Scientist: Methionine recurs all along the helices of this site. The target is a DUF305 domain-containing protein from Hyphomicrobiales, possibly just one domain of it: MTRSISIALGLLALAGPALAQSSHQGHGAAPAPDTAPMGQMGMGMGMMNMESMQTMMKTMMPSPGDAASTKDFKSADMKMMQDMAVPYTGNADIDFRAKMIPHHQGAIDMAKVALAHAKDETTKALAVQIIKDQEREIAEMREWLSKNPPK

The starting design is a 93-residue minibinder: MKKSAKELFLEFLKEFLKLLNEKEKEEVKEIFGGDESPDEVLENILKFFEKIEFSDQEYRMYLIQFFKIAQALGSKELIDLFVKYKKLMKALQ

Predicted structure:
């Protein structure tokens, strides 16, 4: 049993949502009720919270043992998380686009990783389509924001 | 001279902790847990980051974790602090 993986999943769900107050406990399914909103390990001790933050950070960072594609996917994911960390204005039309632009860029970046590393032609074709569609949508969202600037 | 990512993160963290009111200190204690008083928890958080050298990317990700705390607290002041330091961290790249 990979206890590290189980602990990381629990800590990640706890640390991430706990810091954000886990507004919907969207826990992708698995472990939520007993640890959501909760992050039981994250709630226990101050040192435990710092350990869970370090564990989560270690899991997200590229590591020497990762496959080249895994390193590239992790890098794209981290950039997307950084770019999506923008405050809400309270205007849903603006906030939607402000979040969706970096989210789409993250999807484009991951599709480029797939083009560089995947071997299945169906995967490559999907990645090409994702890039085309999401570049267009980004341009449309940016155009809307240029015509509707935040106050 | 140009500040390091560590220096920028510690500046951010010190100001973040300084801006917490008494209620917000209790909420931060709840997030980080423990039996210590809220002020002791805040001191331990600062000591942890002062003691350890992280990579530039790790500091940027820790900044995001404190942004999530600022959002959970509903503090516009802490969110504005994050926005300032996000820009400064990005400029180091």
């Amino acid at each position: 049993m990979t206890r590290s993986i189980s602990i990381a999943l629990g800590l990640l769900a706890l640390a991430g949502p706990a810091l954000a107050q886990s507004s919907h406990q969207g826990h992708g399914a698995a472990p939520a009720p007993d640890t959501a909103p909760m992050g039981q390990m994250g709630m226990g001790m101050g040192m435990m919270n710092m350990e869970s933050m370090q564990t989560m950070m270690k899991t997200m960072m590229p590591s020497p043992g990762d496959a080249a594609s895994t390193k590239d996917f992790k890098s794209a994911d981290m950039k997307m998380m950084q770019d999506m960390a923008v405050p809400y204005t309270g205007n849903a039309d603006i906030d939607f686009r402000a979040k969706m632009i970096p989210h789409h860029q993250g999807a484009i970046d991951m599709a480029k990783v797939a083009l560089a590393h995947a071997k299945d032609e169906t995967t490559k074709a999907l990645a090409v389509q994702i890039i085309k569609d999401q570049e267009r949508e980004i341009a449309e969202m940016r155009e809307w924001l240029s015509k509707n600037p935040p106050k | 001279m140009k500040k390091s990512a560590k220096e920028l993160f510690l500046e951010f963290l010190k100001e973040f902790l300084k801006l917490l009111n008494e209620k917000e200190k209790e909420e931060v204690k709840e997030i980080f847990g423990g039996d210590e008083s809220p002020d002791e928890v805040l001191e331990n958080i600062l000591k942890f980051f002062e003691k350890i050298e992280f990579s530039d990317q790790e500091y940027r990700m820790y900044l995001i974790q404190f942004f999530k705390i600022a959002q959970a607290l509903g503090s516009k002041e802490l969110i504005d602090l994050f926005v300032k330091y996000k820009k400064l961290m990005k400029a180091l790249q």

How do they meet?

Colleague: The structures and outcomes here are all computed predictions, not measurements. Binder helices 2 to 4 cover a run of target methionines, including Met50, Met53 and Met57, while helices 4 and 5 meet the target from Gln82 to the loop at Pro87.

Scientist: Take glycine 33 to tyrosine with phenylalanine 67 to methionine. What happens?

Colleague: Gly33, in a binder loop, makes a backbone-to-backbone hydrogen bond with target Gly46. Phe67, on helix 4, rests against target Ala85, Val86 and Pro87. The mutant is predicted to bind much more weakly, and it cannot be placed reliably. Tyrosine may crowd the close backbone approach, or methionine may cover the target loop poorly, but the effects can't be separated.

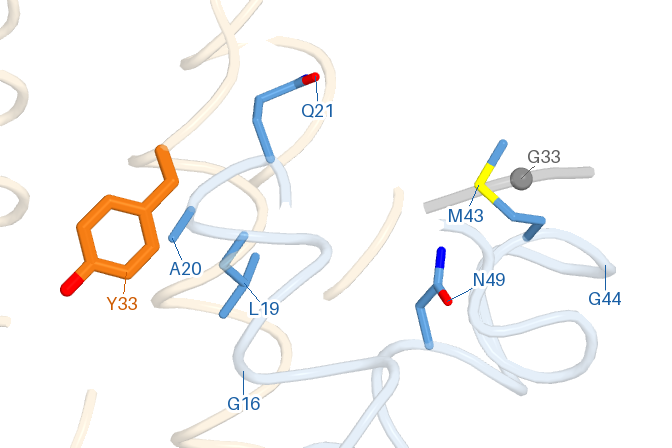
Glycine 33 to tyrosine is overlaid on the earlier pose near target Met43, Gly44 and Asn49, with the old residue gray, the new orange and the target blue. Here and below, any dashes link polar atoms that lie close in one sampled model; the text goes by what most predictions agree on, which may be fewer bonds.

Scientist: What about phenylalanine 49 to arginine?

Colleague: Phe49, on binder helix 3, leans on target Met50. This mutant is far less likely to bind, by the model. Its arrangement is uncertain, but a charged group probably sits badly among greasy methionines.

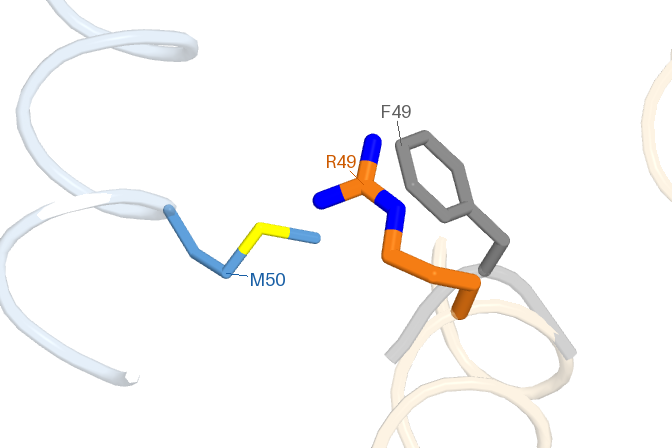
Phenylalanine 49 to arginine is overlaid on the earlier pose beside target Met50.

Scientist: And the binder's methionine 61 to glutamate?

Colleague: It reaches from helix 4 to target Met57, Met81 and Gln82. The change is expected to hurt badly, and no dependable pose emerges. Burying a carboxylate between methionines would cost it its water, which is the likely trouble.

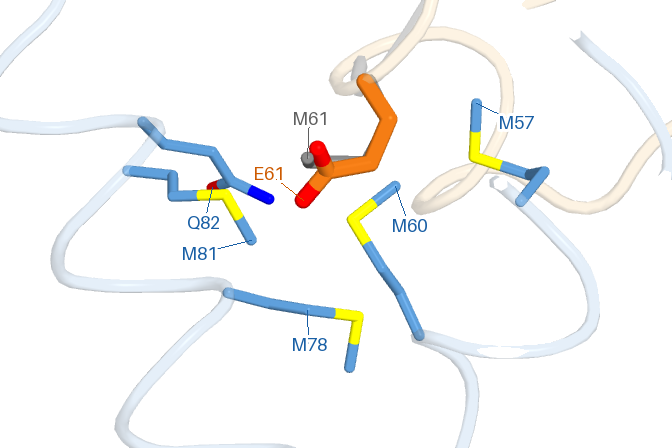
Methionine 61 to glutamate is overlaid on the earlier pose among target Met57, Met81 and Gln82.

Scientist: How does glutamate 58 to tyrosine fare?

Colleague: Glu58, on binder helix 4, lies against the target's Met61. Tyrosine is predicted to weaken binding. Its contacts can't be trusted, so a poor fit for the bulky ring is only a guess.

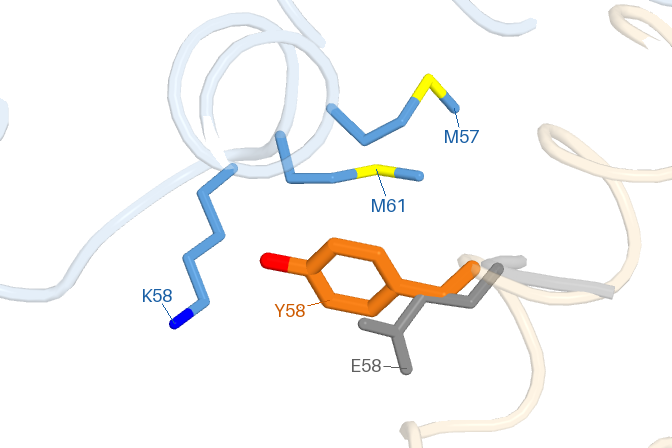
Glutamate 58 to tyrosine appears with target Met57, Lys58 and Met61.

Scientist: Suppose arginine 60 to glutamate comes with phenylalanine 67 to lysine.

Colleague: Both are on binder helix 4, Arg60 against target Gln82 and Phe67 against the loop from Ala85 to Pro87. Together they are predicted to impair binding severely, leaving no credible placement. One reverses a charge and the other brings charge to a nonpolar patch, so either could be responsible.

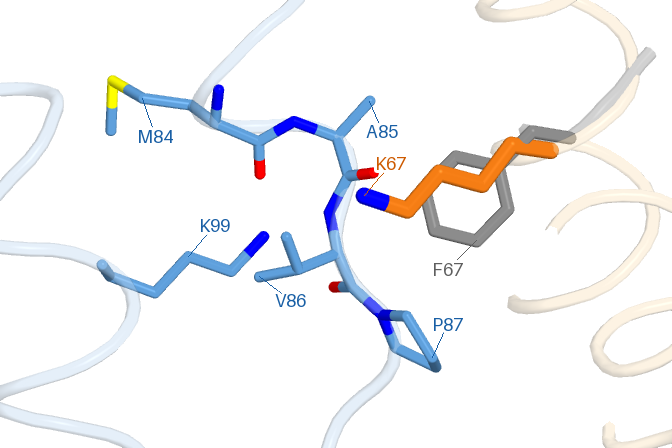
Phenylalanine 67 to lysine is overlaid on the earlier pose near target Ala85, Val86 and Pro87.

Scientist: What does glutamine 65 to tyrosine do?

Colleague: Gln65, on binder helix 4, touches target Met53. The mutant is predicted to bind more tightly and replaces the starting design as the current lead. Tyr65 keeps Met53 and reaches target Leu11 and Leu14, while binder Phe48 and Phe49 also meet Met53. A ring probably suits these hydrophobic neighbours better than an amide does.

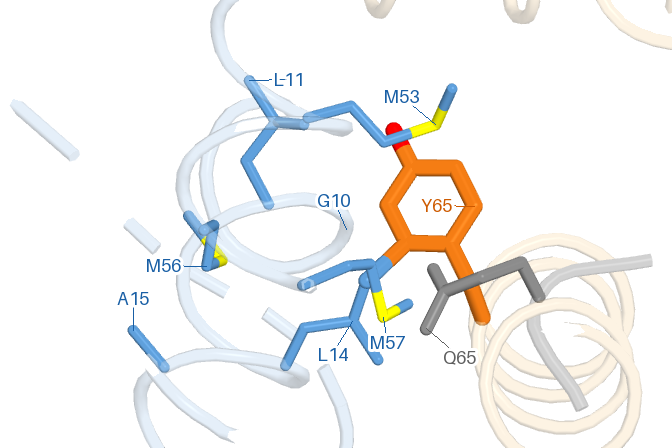
Glutamine 65 to tyrosine is shown with target Leu11, Leu14 and Met53.

Scientist: On that background, how about glutamine 57 to glutamate with tyrosine 65 to phenylalanine?

Colleague: Gln57, also on binder helix 4, touches target Met61 and Met78, and Tyr65 has the contacts just described. The pair is expected to help, and both changes carry forward. Glu57 keeps those methionines and hydrogen-bonds to target Gln82. Phe65 keeps Leu14 and Met53 but leaves Leu11, and binder Met61 gains target Met60. The hydrogen bond or the less polar ring might matter, though this mutant alone can't say which.

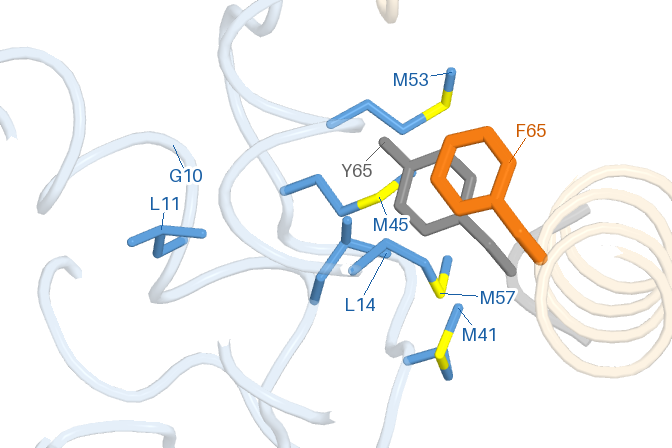
Tyrosine 65 to phenylalanine is shown with target Leu11, Leu14 and Met53.

Scientist: And lysine 86 to glycine?

Colleague: From binder helix 5, Lys86 hydrogen-bonds to the target backbone at Gln82 and Ala85. Glycine is predicted to weaken binding. It makes no lasting contact, and binder Met61 loses target Met60. The missing hydrogen bonds are a plausible cause, and glycine may also loosen the helix.

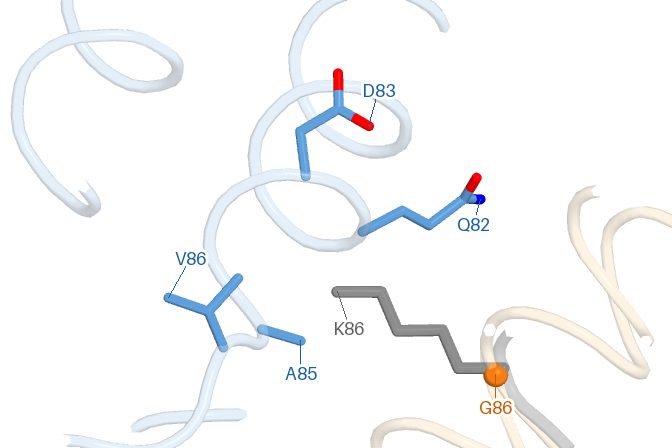
Lysine 86 to glycine appears beside target Gln82 and Ala85.

Scientist: What comes of isoleucine 64 to valine?

Colleague: Ile64, on binder helix 4, sits against target Gln82 and Ala85. Valine is predicted to strengthen binding and joins Glu57 and Phe65 in the current lead. It touches the same residues, though the pose shifts. The contacts don't explain the gain, but a smaller side chain might let the helix settle more comfortably.

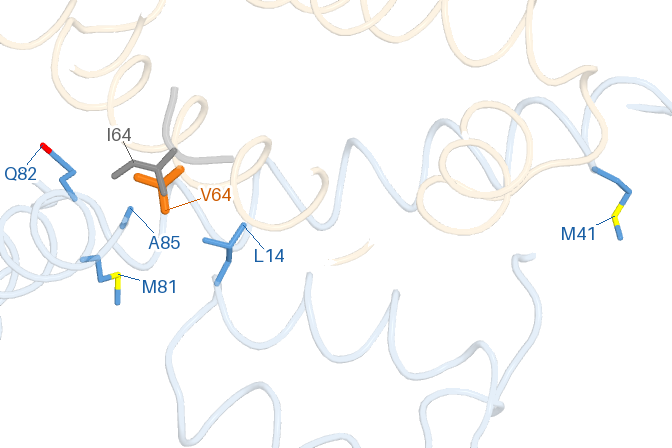
Isoleucine 64 to valine appears with target Met81, Gln82 and Ala85.

Scientist: Consider aspartate 35 to glycine with glutamate 58 to aspartate.

Colleague: Asp35, in a binder loop, has no persistent target contact, while Glu58 now lies along target Met57 and Met61. The mutant is predicted to bind much more weakly. Gly35 stays unengaged, and Asp58 retains only target Met61, which the binder's own Met61 now touches too. Aspartate may be too short to reach Met57, or glycine may unsettle the loop. Neither change is tested alone.

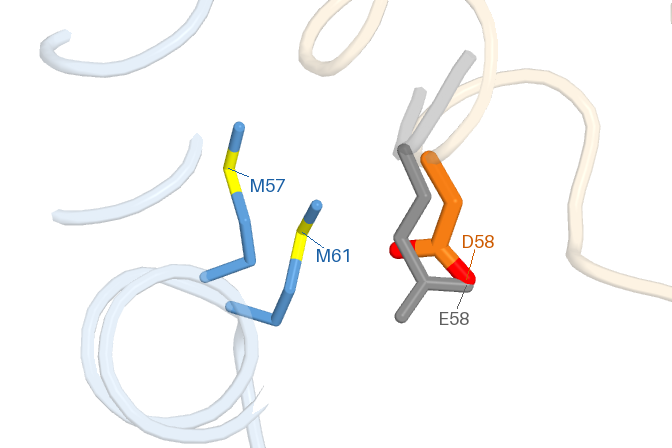
Glutamate 58 to aspartate is shown beside target Met57 and Met61.

Scientist: What about glutamate 57 to glutamine by itself?

Colleague: Binder Glu57 touches target Met61 and Met78 and hydrogen-bonds to Gln82. Going back to glutamine is expected to hurt. The pose shifts, yet all those contacts persist, so they don't account for the loss. The comparison does favor glutamate in its own right, perhaps because a carboxylate is the better hydrogen-bond acceptor.

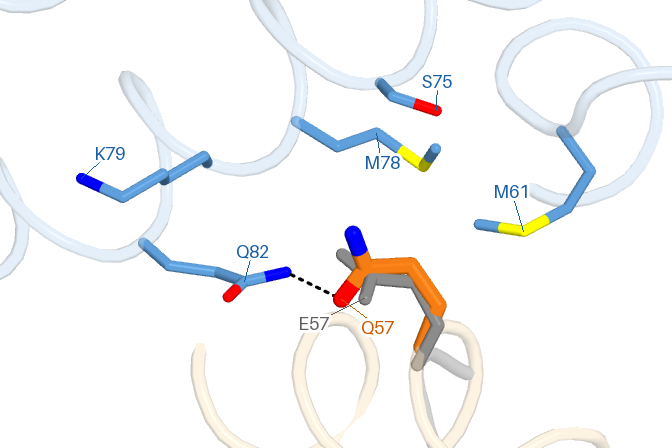
Glutamate 57 to glutamine is shown with target Met61, Met78, Lys79 and Gln82.

Scientist: How does lysine 86 to histidine compare?

Colleague: Binder Lys86 still bonds to the backbone of target Gln82 and Ala85. Predicted binding is about the same, so lysine stays. His86 keeps the bond to Gln82 and rests against that residue, while binder Lys90 gains a salt bridge to target Asp83. These may offset the lost bond to Ala85, a compensation that glycine lacks.

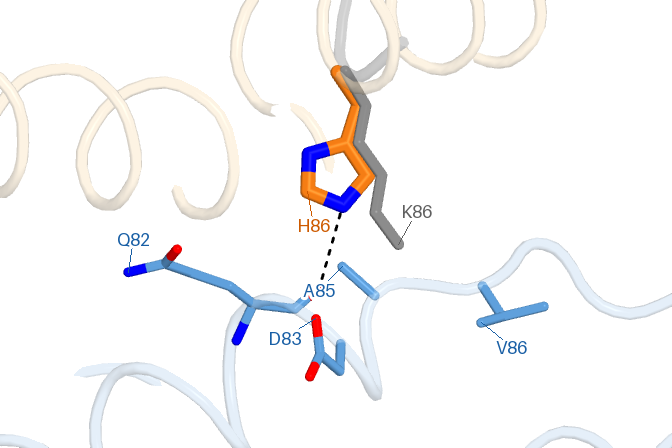
Lysine 86 to histidine appears near target Gln82, Asp83 and Ala85.

Scientist: And phenylalanine 48 to leucine?

Colleague: Phe48, on binder helix 3, covers target Met50, Met53 and Gln54. Leucine is expected to make little difference and isn't kept. In a shifted pose it holds Met50 and Gln54 without Met53, suggesting that a smaller hydrophobic side chain suffices here.

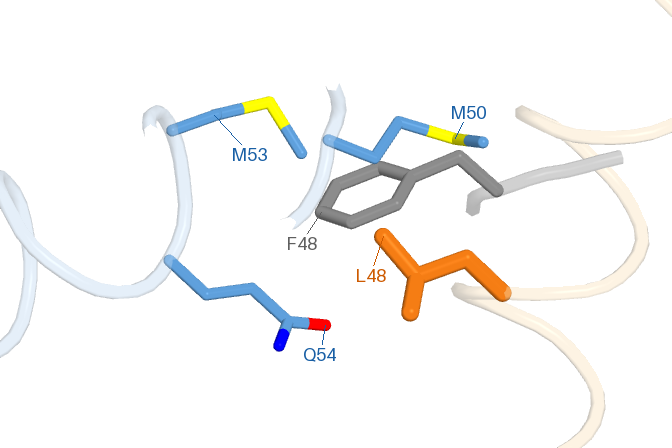
Phenylalanine 48 to leucine appears with target Met50, Met53 and Gln54.

Scientist: What happens with isoleucine 45 to tyrosine?

Colleague: In the current lead, Ile45 on helix 3 only grazes target Met50. The mutant is about as likely to bind, by the model, so isoleucine remains. Tyr45 engages target Met50 and Met53, but the binder moves and its Phe32 loses Met50. The gain and loss may cancel.

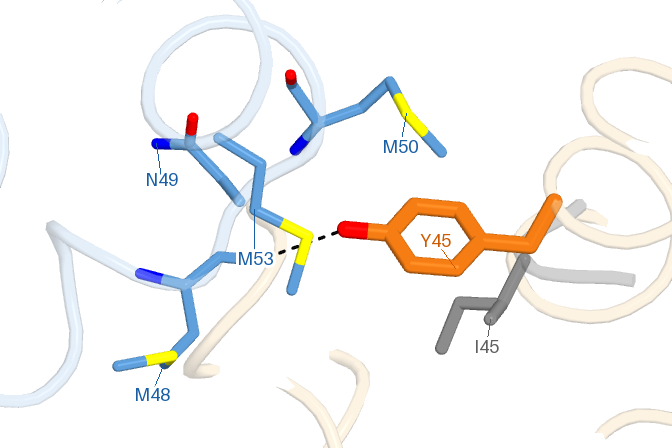
Isoleucine 45 to tyrosine is shown near target Met50 and Met53.

Scientist: How about glutamate 57 to histidine?

Colleague: Binder Glu57 sits against target Met61 and Met78, with its hydrogen bond to Gln82. Histidine is predicted to impair binding greatly. It merely brushes target Met61 and Gln82, and binder Arg60 loses its own hydrogen bond to Gln82, although Phe65 regains target Leu11. The ring probably disrupts the polar contacts around Gln82, which would fit the milder loss with glutamine, where they survive.

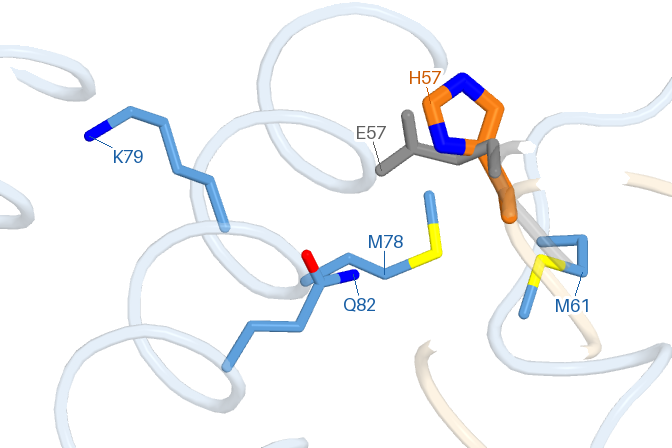
Glutamate 57 to histidine is shown among target Met61, Met78 and Gln82.

Scientist: And phenylalanine 65 to glutamine?

Colleague: Binder Phe65 now rests on target Met53 alone. The mutant is predicted to bind more weakly. The pose shifts, Gln65 touches target Met56 instead, and binder Phe48 also loses Met53. Together with the tyrosine result, this suggests that an aromatic ring here helps organize the packing around Met53.

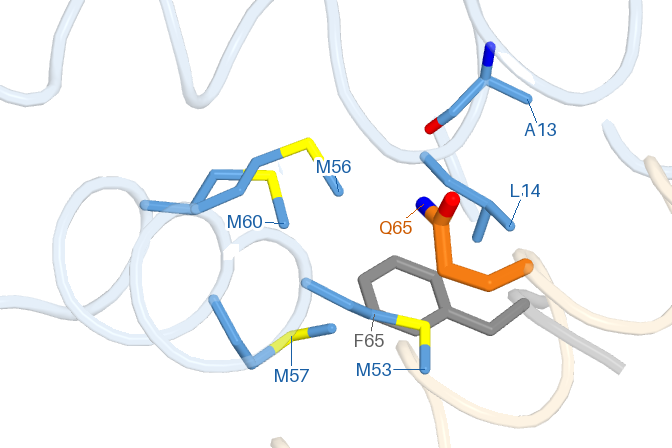
Phenylalanine 65 to glutamine appears with target Met53 and Met56.

Scientist: What does isoleucine 52 to glutamate do?

Colleague: Ile52, in a binder loop, makes glancing contact with target Gln54. Predicted binding is essentially unchanged, and the current lead stands. Glu52 has no stable target partner, the pose shifts, and binder Phe65 picks up target Leu11. The charge can probably stay in water at this edge.

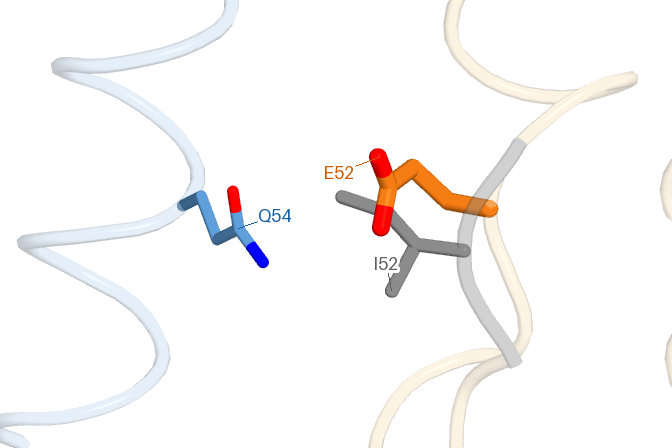
Isoleucine 52 to glutamate appears beside target Gln54.

Scientist: What about methionine 89 to leucine?

Colleague: Met89, on binder helix 5, has no regular contact with the target. The change is expected neither to help nor to hurt, and isn't adopted. Leu89 is equally unengaged, though binder Phe49 gains target Met50. A conservative swap outside the contact surface presumably disturbs little.

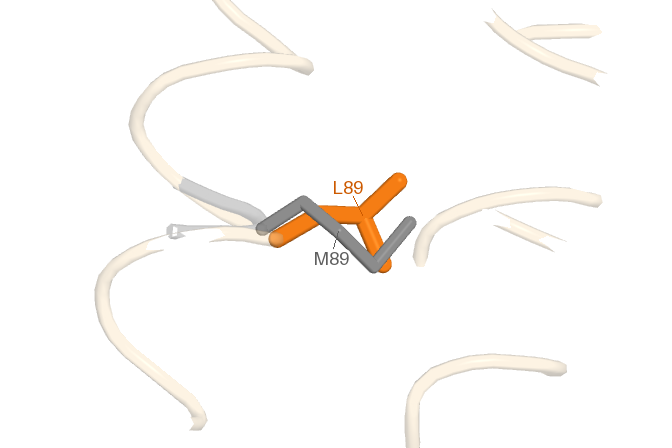
Methionine 89 to leucine is shown with no target residue close enough to draw.

Scientist: Which design comes out best overall?

Colleague: The one carrying glutamine 57 to glutamate, isoleucine 64 to valine and glutamine 65 to phenylalanine. It is predicted to bind far more tightly than the start, with a confidently modelled interface. Its sequence is: MKKSAKELFLEFLKEFLKLLNEKEKEEVKEIFGGDESPDEVLENILKFFEKIEFSDEEYRMYLVFFFKIAQALGSKELIDLFVKYKKLMKALQ

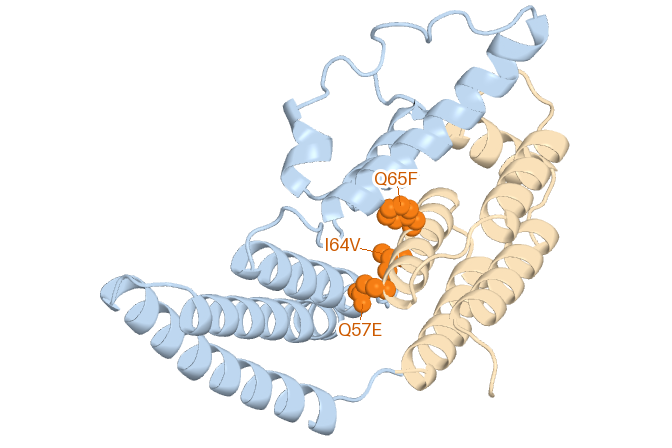
The final complex shows the target in pale blue and the binder in pale orange, with side chains that differ from the start as orange spheres.

Scientist: So what does this target want from a binder?

Colleague: The predictions favor a hydrophobic face against the target's methionines, centred on binder helix 4. That means methionine at binder position 61, an aromatic ring at 65 and phenylalanine at 49, the latter two against target Met53. At 48, leucine serves about as well as phenylalanine.

Around target Gln82, they favor glutamate at binder position 57, valine over isoleucine at 64, and a side chain at 86 that can hydrogen-bond to the target backbone, such as lysine or histidine. Binder Glu58 is worth keeping, as are Gly33, Arg60 and Phe67, though the evidence for those three comes only from paired changes.

They argue against charge in the hydrophobic face, as with arginine at 49 or glutamate at 61, and against histidine at 57, tyrosine at 58, glutamine at 65 and glycine at 86.